Student: Which surface of the target does this antibody Fv cover? The target is a Regulator of ribonuclease activity B domain-containing protein from Gammaproteobacteria.

Target: MTFPNDETGQILAEMQDAGIDLSIIHPVVFFQLFEKKEQAQAMADYLAEHAPEMELVIHPDETPNVWDLDCTVKMLPCYDAIVAQEAQLEQLAAKYNGYNDGWGMEA

Starting Fv: VH: QVQLVQSGAEVKKPGASVKVSCKGSGYTFTDHVIHWVRQAPGQRLEWIGEIYPGDGDTKYNQKFKGRVTLTVDISASTAYMELSSLRSEDTAVYYCARQSAYFGLDIWGQGTLVTVSS VL: DVVMTQSPLSLPVTPGEPASISCRSSQSFGFTPRLHSFNWYLQKPGQSPQLLIYGISNRFSGVPDRFSGSGSGTDFTLKISRVEAEDVGVYYCMQYIEGTVTFGQGTKVEIK

Predicted starting complex, target first:
Amino acid sequence: MTFPNDETGQILAEMQDAGIDLSIIHPVVFFQLFEKKEQAQAMADYLAEHAPEMELVIHPDETPNVWDLDCTVKMLPCYDAIVAQEAQLEQLAAKYNGYNDGWGMEA
Amino acid sequence: QVQLVQSGAEVKKPGASVKVSCKGSGYTFTDHVIHWVRQAPGQRLEWIGEIYPGDGDTKYNQKFKGRVTLTVDISASTAYMELSSLRSEDTAVYYCARQSAYFGLDIWGQGTLVTVSS
Amino acid sequence: DVVMTQSPLSLPVTPGEPASISCRSSQSFGFTPRLHSFNWYLQKPGQSPQLLIYGISNRFSGVPDRFSGSGSGTDFTLKISRVEAEDVGVYYCMQYIEGTVTFGQGTKVEIK
């Protein structure tokens, strides 16, 4: 599989080269950071209503006074799906004064 | 405006101690970690440690543990770095920097030159 | 402990030409490091360091679009599409992991 030559494409290429099977469903987690817990909770409440398939976890970050919202989606980890999901969550996070902090996938 | 203003340059003899101050303004001082970083002449940036003013929790670069103490005075919105048992190789510019949740070390103080000489 | 290795350490450039600086971390933090863990800083002569690129690839406020960052895994790159005289200084990569900060050795960019 040929991947675009950006950060997401390079990550996926490295995962594939390491033997991770990108043709099956994986739990993919998308990270957002907030300076206030209530901001993270507000975004989580919106997602619980409008995207009930997402698993949502709010926890403190290792950085003091910072809150993480982890949004886990079971999906095929293809380039277009990851980019689209990350972009949608980034736009939503901005409405709640949050910031995109990337995504992750356990092998 | 958000800024960090440090105390003035210091000249010390070997074996002495120095205490550099870093006053924050334009933001809620207790909400952000303060880092200390030094730079010897012509050398790389070297992290010394960090302090969270909200609870006083500290982390130190192991190289400096035992010689450096980071403290805060919340009422003065001021962080302090004290380095003891000074040697000539401690001659450097010492910076404080604020940690932002997303931007990392986004605001830096102007630096404090500490010169250690006989 | 993480070691950040920059290359080159000295980069004389002709104005108007591109420049590229690499930074390699001594340890992999998985395939997908958190974005807030990696930044680039510029220290102009006689000044404090200033944030240039945050979250691997995002330009900080006021940073010209000739600067771009990229990378994944252990390998990160800062590019300047057309170097200008005001771009001289020392460029540092930085990583913040588990409460510790690590800087690269610095890359001194100067006009030749």
């Amino acid at each position: 599989m040929t991947f675009p030559n950006d950060e997401t494409g390079q990550i996926l290429a490295e995962m594939q080269d390491a033997g991770i099977d990108l043709s099956i469903i994986h739990p993919v987690v998308f990270f957002q950071l907030f300076e206030k817990k209530e901001q993270a909770q507000a975004m989580a409440d919106y997602l619980a209503e409008h995207a009930p398939e997402m698993e949502l976890v709010i926890h403190p970050d290792e950085t003091p006074n910072v809150w993480d919202l982890d949004c886990t989606v079971k999906m095929l980890p293809c380039y277009d799906a990851i980019v689209a999901q990350e972009a949608q969550l980034e736009q939503l996070a901005a409405k709640y004064n949050g910031y995109n902090d990337g995504w992750g996938m356990e092998a | 405006q958000v800024q960090l203003v440090q105390s003035g340059a210091e000249v010390k003899k070997p074996g002495a101690s120095v205490k550099v101050s870093c006053k924050g303004s334009g933001y809620t001082f207790t909400d952000h970690v303060i880092h200390w970083v030094r730079q010897a002449p012509g050398q790389r940036l070297e992290w010394i440690g960090e302090i969270y003013p909200g609870d006083g929790d500290t982390k130190y670069n192991q190289k400096f543990k035992g010689r450096v103490t980071l403290t805060v005075d919340i009422s003065a919105s001021t962080a302090y770095m004290e380095l003891s048992s000074l040697r000539s190789e401690d001659t450097a510019v010492y910076y404080c920097a604020r940690q932002s949740a997303y931007f990392g070390l986004d605001i830096w103080g102007q630096g404090t030159l500490v010169t250690v000489s006989s | 402990d993480v070691v950040m290795t920059q290359s080159p350490l000295s980069l004389p450039v002709t104005p108007g030409e591109p420049a590229s600086i690499s930074c390699r971390s001594s340890q992999s933090f998985g395939f997908t490091p958190r974005l807030h863990s990696f930044n680039w800083y510029l220290q102009k002569p006689g000044q404090s360091p200033q944030l240039l690129i945050y979250g691997i690839s995002n330009r900080f406020s006021g940073v010209p679009d000739r600067f771009s960052g990229s990378g994944s895994g252990t390998d990160f790159t800062l590019k300047i599409s057309r170097v200008e005289a005001e771009d001289v200084g020392v460029y540092y990569c930085m990583q913040y992991i588990e409460g510790t900060v690590t800087f690269g050795q610095g890359t001194k960019v100067e006009i030749k």

Tutor: It covers strands bearing aromatic and acidic residues, a neighbouring helix, and the loop from D61 to V66. Target residues carry no prefix, while H: and L: mark the binder's heavy and light chains, each numbered sequentially. Every structure and outcome here comes from computation rather than experiment. Each mutant is compared with the parent, the best design so far.

Student: In what direction, if any, would Y to P at position H:102 move binding?

Tutor: Upward, by prediction, so this becomes the parent. The CDR-H3 tyrosine lies against L33, Y99 and N100 and hydrogen-bonds to the N100 backbone; proline keeps only Y99. Meanwhile L:F31 gains a backbone bond with M105, and L:T32 trades I11 and W103 for the target's F31. Proline may help by stiffening the loop, since the contacts alone don't explain the gain.

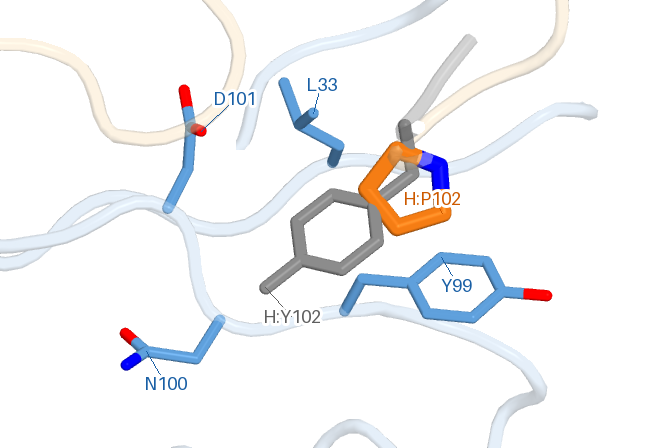
Y to P at H:102 near L33, Y99 and N100, with the old side chain gray, the new one orange and target residues blue. In every panel, a dashed line is a polar contact in that particular model; the discussion ignores those that don't recur across predictions.

Student: Predict the consequence of D to L at H:31, Q to T at H:99 and S to R at L:57.

Tutor: Much weaker engagement is expected. The original residues hydrogen-bond to N65, T63 and E7, respectively. The mutant cannot be placed reliably on the target, so its contacts are unknown and no single swap takes the blame.

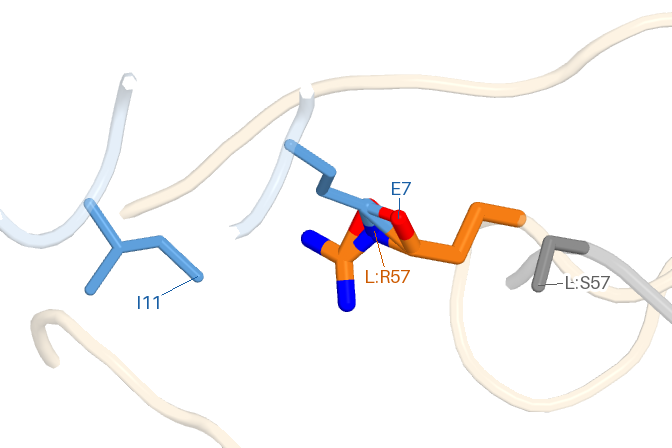
S to R at L:57, with target residues E7 and I11.

Student: P to Q at L:33 with Y to I at L:96: keep or toss?

Tutor: Keep both; predicted binding improves. Like the proline, the glutamine only grazes the strand around D101 and W103, and isoleucine gives up the tyrosine's faint touch on T63. L:F31 gains A107, while L:S57 loses its bond to E7. These small shifts offer no clear explanation.

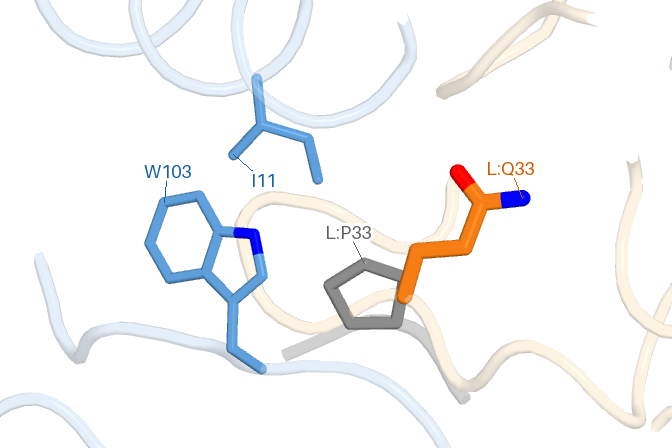
P to Q at L:33, beside target residues I11 and W103.

Student: What's the likely effect of A to H at H:101, L to T at L:35 and E to H at L:98?

Tutor: A large predicted loss. H:101 leaves V66 and merely skims E35 and Y99. Threonine at L:35 keeps the backbone bonds to D101 and adds a hydrogen bond, but loses leucine's fit along N100, D101 and G102. L:98 gains a backbone bond to E62. Perhaps the added polar bonds cannot repay the lost packing.

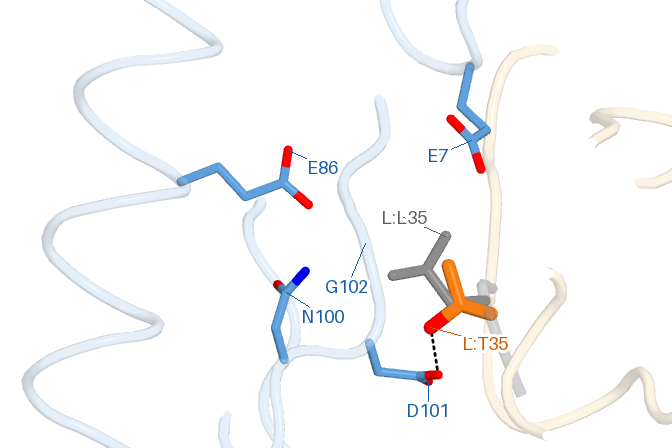
L to T at L:35, near the target's N100, D101 and G102.

Student: Give me a call on T to S at L:32, Q to H at L:33 and S to R at L:57: keep, cut or indifferent?

Tutor: Cut; modelled binding worsens. Histidine gains I11 and a backbone bond with W103, and arginine forms salt bridges with E7 and E86. However, serine lacks threonine's methyl group and loosens from the target's F31 and G104, while H:D31 and H:Y52 lose N65. Attractive new contacts can come with costs across the interface.

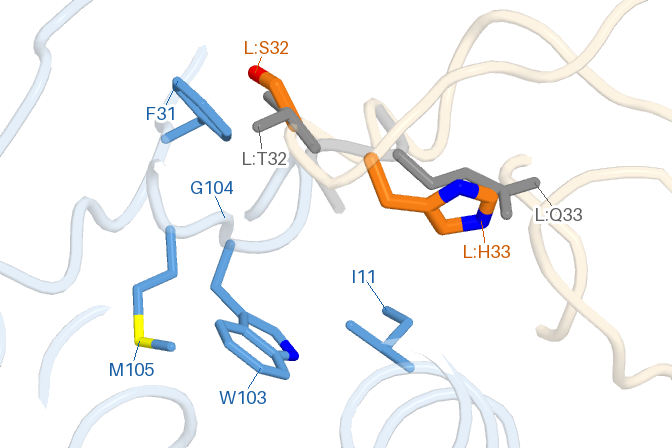
Q to H at L:33 and T to S at L:32, with the target's I11, F31, W103 and G104.

Student: Would P to A at H:102, F to D at H:103 and T to A at L:32 bind better or worse than the parent?

Tutor: Far worse, as computed. H:102 still rests on Y99, but aspartate loses phenylalanine's light touch there, and alanine at L:32 only brushes the target's F31 and G104. Looser packing may contribute, as may adding negative charge against an acidic target.

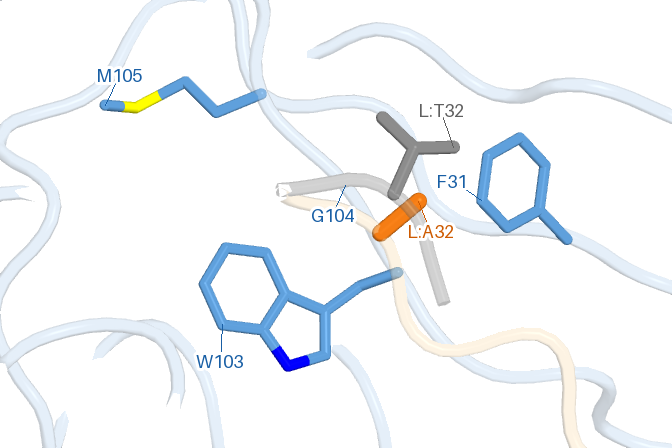
T to A at L:32, with the target's F31, W103 and G104.

Student: Which way, if any, would D to L at H:31 and F to V at L:31 move binding?

Tutor: Sharply downward in the prediction. H:31 loses its backbone bond to N65, and H:Y52 slips off that residue too. At L:31, valine retains M15, I20 and the M105 backbone bond and adds E106, but loses E14 and A107. The larger ring may better span the gap between helix and loop, though either swap could be responsible.

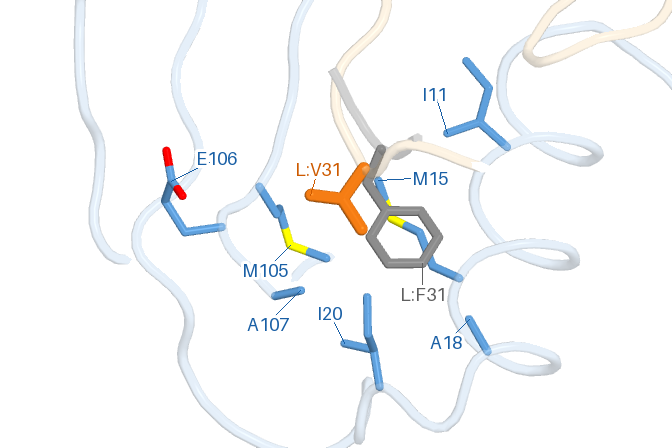
F to V at L:31, among the target's M15, I20, M105 and A107.

Student: What do you predict for Y to S at H:52, R to Y at L:34 and E to K at L:98?

Tutor: Weaker engagement is predicted. Serine gives up the ring's seat on P64 and N65. Tyrosine at L:34 still meets the target's F31 but, being uncharged, cannot replace arginine's salt bridges to D61, D68 and D101. New bonds from L:K98 and H:K59 to E62 apparently don't compensate.

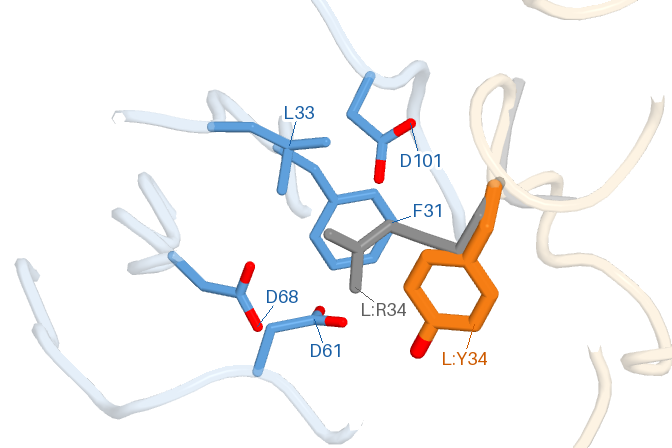
R to Y at L:34, with the target's F31, D61, D68 and D101.

Student: V to A at H:33 and S to L at L:37: keep or toss?

Tutor: Keep; computed binding improves, giving a new parent. Alanine sits on P64 as valine does, and neither residue at L:37 has a lasting target contact. Elsewhere, H:Q99 settles against T63 and L:H36 gains a hydrogen bond to D61, so the benefit may be indirect, through how the loops sit.

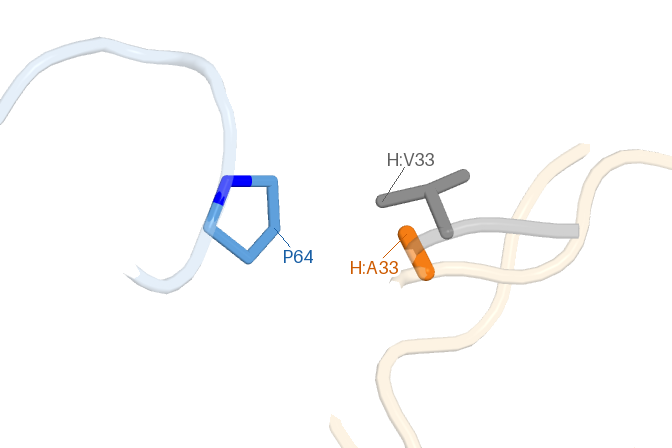
V to A at H:33, beside the target's P64.

Student: What's the likely effect of Y to T at H:52, Q to R at L:33 and H to L at L:36?

Tutor: A large loss in expected binding. In the parent, the tyrosine covers P64 and N65, the glutamine's backbone pairs with W103, and the histidine touches L33 while bonding to D61 and D101. The mutant has no trustworthy bound structure to show which contacts survive.

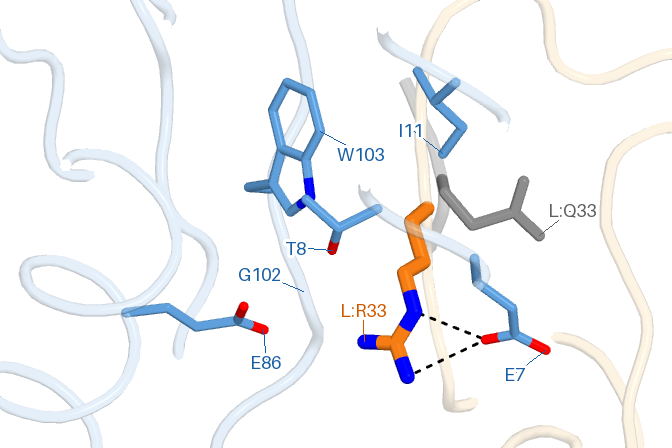
Q to R at L:33, near the target's E7, I11 and W103.

Student: Your call on Y to R at H:52, R to P at L:34 and H to A at L:36?

Tutor: Cut; predicted binding is far worse. Again, its placement is too uncertain to read. Chemically, proline cannot make arginine's salt bridges, alanine cannot make histidine's side-chain bonds to D61 and D101, and the ring over P64 is gone. Any of these could matter.

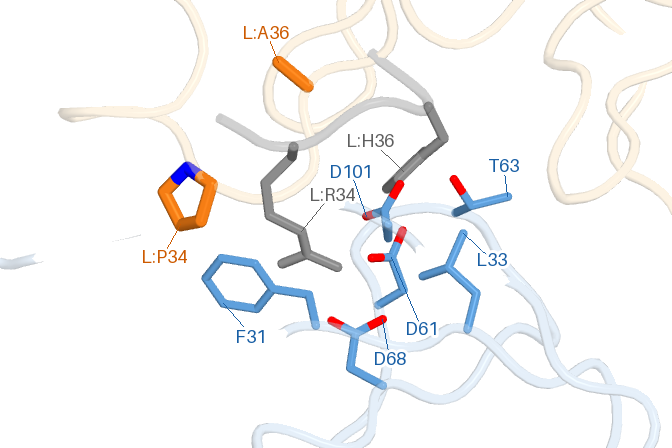
R to P at L:34 and H to A at L:36, laid onto the parent's pose near the target's D61, D68 and D101.

Student: Would H to Y at H:32, Y to F at H:52 and T to K at L:32 bind better or worse?

Tutor: Better, by prediction, and all three carry forward. Tyrosine turns a faint contact with E35 into a hydrogen bond. Phenylalanine still covers P64 and N65, so that contact needs no hydroxyl. Lysine keeps the target's F31 and G104, extends along M105 and forms a salt bridge with E106. L:R34 also trades its D61 and D101 bridges for D70, and L:Q33 loses its W103 bond. The credit can't be divided among the swaps.

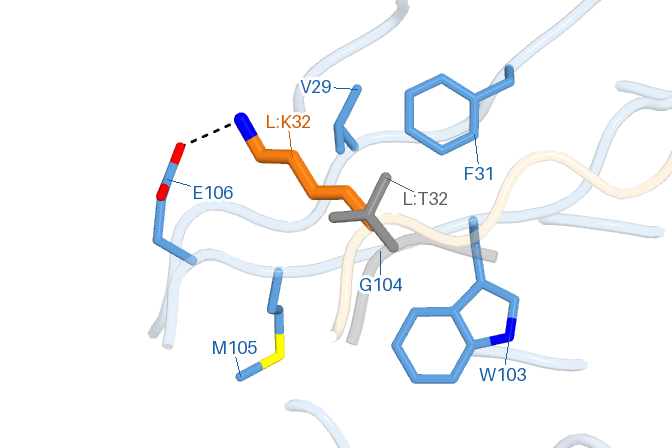
T to K at L:32, with the target's F31, G104, M105 and E106.

Student: In what direction would A to H at H:101 alone move binding?

Tutor: Downward, in the model. Histidine keeps V66 and adds L33, while L:R34 shifts from D70 to D61. Touching more of the target doesn't help here, which suggests this hydrophobic spot suits a small side chain.

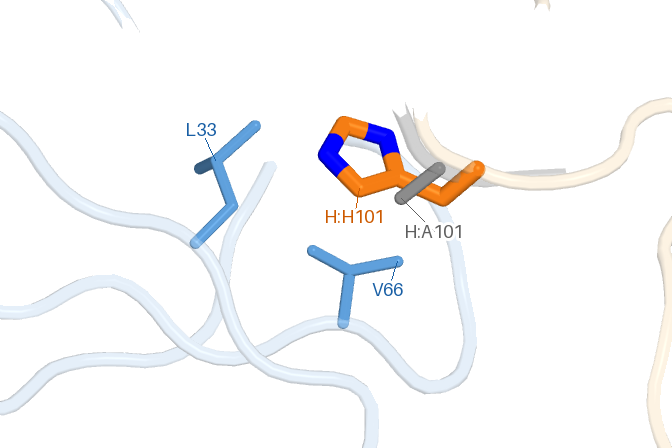
A to H at H:101, beside the target's L33 and V66.

Student: Predict the consequence of R to L at L:34.

Tutor: Much weaker predicted engagement. Leucine still leans on the target's F31, but the salt bridges to D68 and D70 vanish, and L:K32 loses its packing against M105 and E106. As a lone swap, this is good evidence that hydrophobic contact is insufficient here; the acidic cluster seems to want arginine's charge.

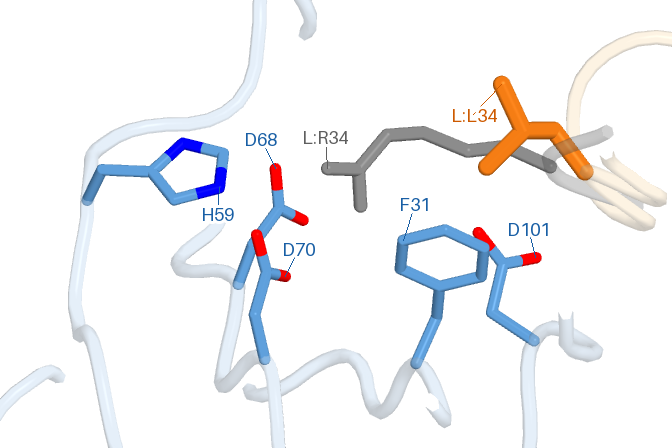
R to L at L:34, with the target's F31, D68 and D70.

Student: A to Y at H:101, S to Y at L:57 and E to R at L:98: keep or toss?

Tutor: Toss; computed binding falls steeply. Tyrosine at H:101 spreads from V66 onto L33 and T63, L:Y57 meets E7 as L:I56 loses it, and L:98 still only skims E62. L:R34 exchanges D70 for D61 and D101. The result fits bulk being unwelcome at H:101, without isolating it.

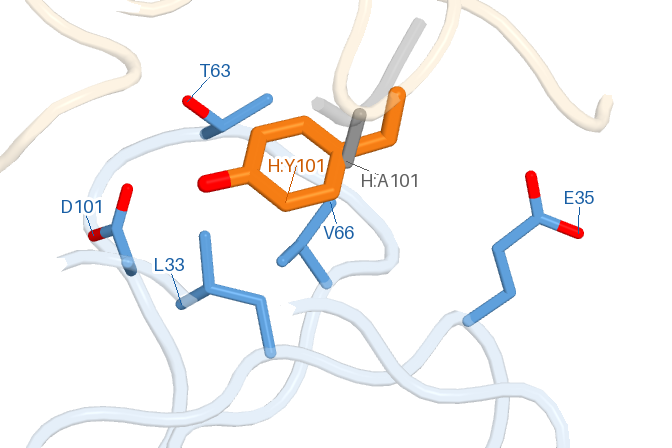
A to Y at H:101, among the target's L33, T63 and V66.

Student: What's the likely effect of F to Y at H:103 and I to L at L:97?

Tutor: No real change is predicted, so the parent stays. Neither original residue holds the target steadily, and of the replacements only tyrosine brushes it, at Y99. L:R34 gains a bond to H59 and L:I56 loses E7. These conservative, peripheral swaps seem tolerated.

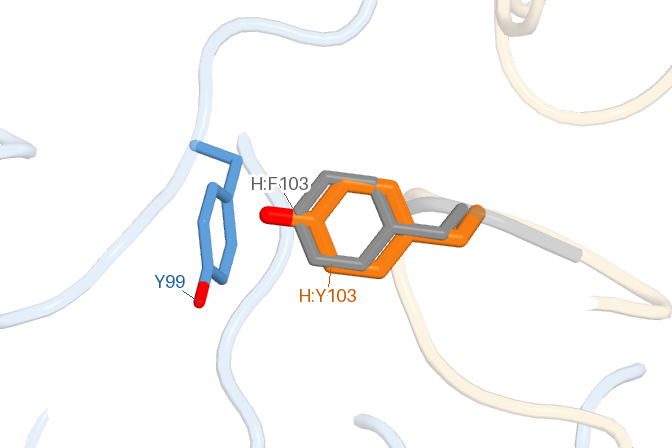
F to Y at H:103, near the target's Y99.

Student: Keep, cut or indifferent on H to L at L:36 with G to R at L:99?

Tutor: Cut; expected binding is far worse. Leucine preserves the contacts with L33 and D101 but cannot make histidine's hydrogen bond to D61. Arginine lies against E62 without glycine's backbone bond or a salt bridge. H:A33 also loses P64, and L:K32 loosens from M105 and E106. Either swap could drive the loss.

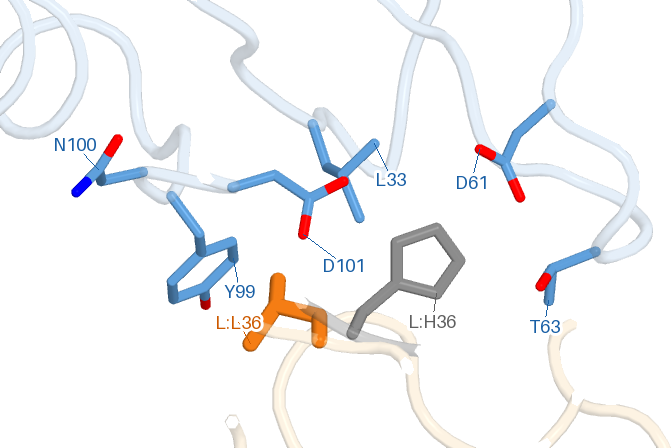
H to L at L:36, with the target's L33, D61 and D101.

Student: Would G to A at L:99 bind better or worse than the parent?

Tutor: Neither; it is predicted to be about the same, and glycine stays. The bond to E62 comes from the backbone, which presumably explains why it survives the added methyl group.

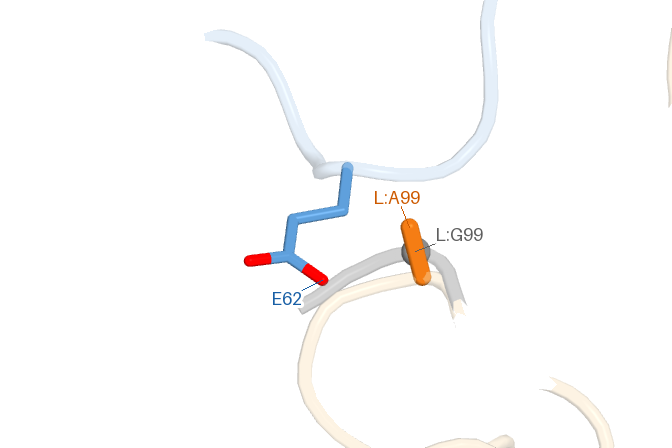
G to A at L:99, beside the target's E62.

Student: Which design comes out best overall?

Tutor: The current parent, predicted to bind far better than the start. It carries H:Y32, H:A33, H:F52, H:P102, L:K32, L:Q33, L:L37 and L:I96.

Its sequence: VH: QVQLVQSGAEVKKPGASVKVSCKGSGYTFTDYAIHWVRQAPGQRLEWIGEIFPGDGDTKYNQKFKGRVTLTVDISASTAYMELSSLRSEDTAVYYCARQSAPFGLDIWGQGTLVTVSS VL: DVVMTQSPLSLPVTPGEPASISCRSSQSFGFKQRLHLFNWYLQKPGQSPQLLIYGISNRFSGVPDRFSGSGSGTDFTLKISRVEAEDVGVYYCMQIIEGTVTFGQGTKVEIK

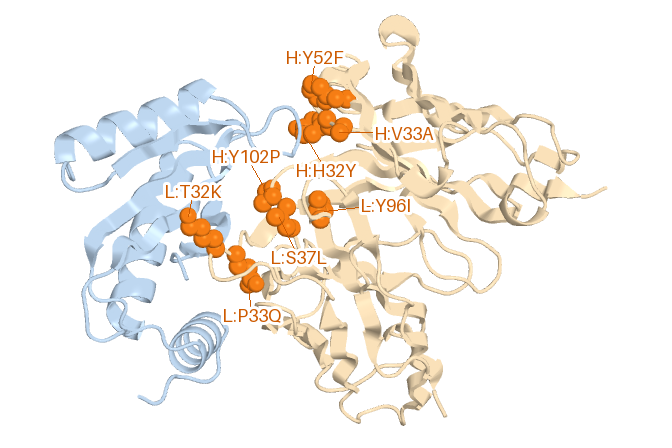
The final complex, with the target pale blue, the binder pale orange and side chains that differ from the start as orange spheres.

Student: So what does this target want from a binder?

Tutor: The predictions favor an interface led by CDR-L1, combining hydrophobic packing with partners for acidic residues. The clearest case is arginine at L:34, facing D68 and D70. Evidence from combined swaps also points to an aromatic L:31 against M15 and I20, lysine at L:32 reaching E106, leucine at L:35 along D101 and G102, and histidine at L:36 bonding to D61.

On the heavy chain, single swaps favor proline at H:102 beside Y99 and a small alanine at H:101 against V66. Less directly, the predictions support a ring at H:52 over P64 and N65, and tyrosine at H:32 for E35. They argue against removing the charge at L:34, crowding H:101, shrinking the aromatic contacts, or adding positive residues simply because the target is acidic.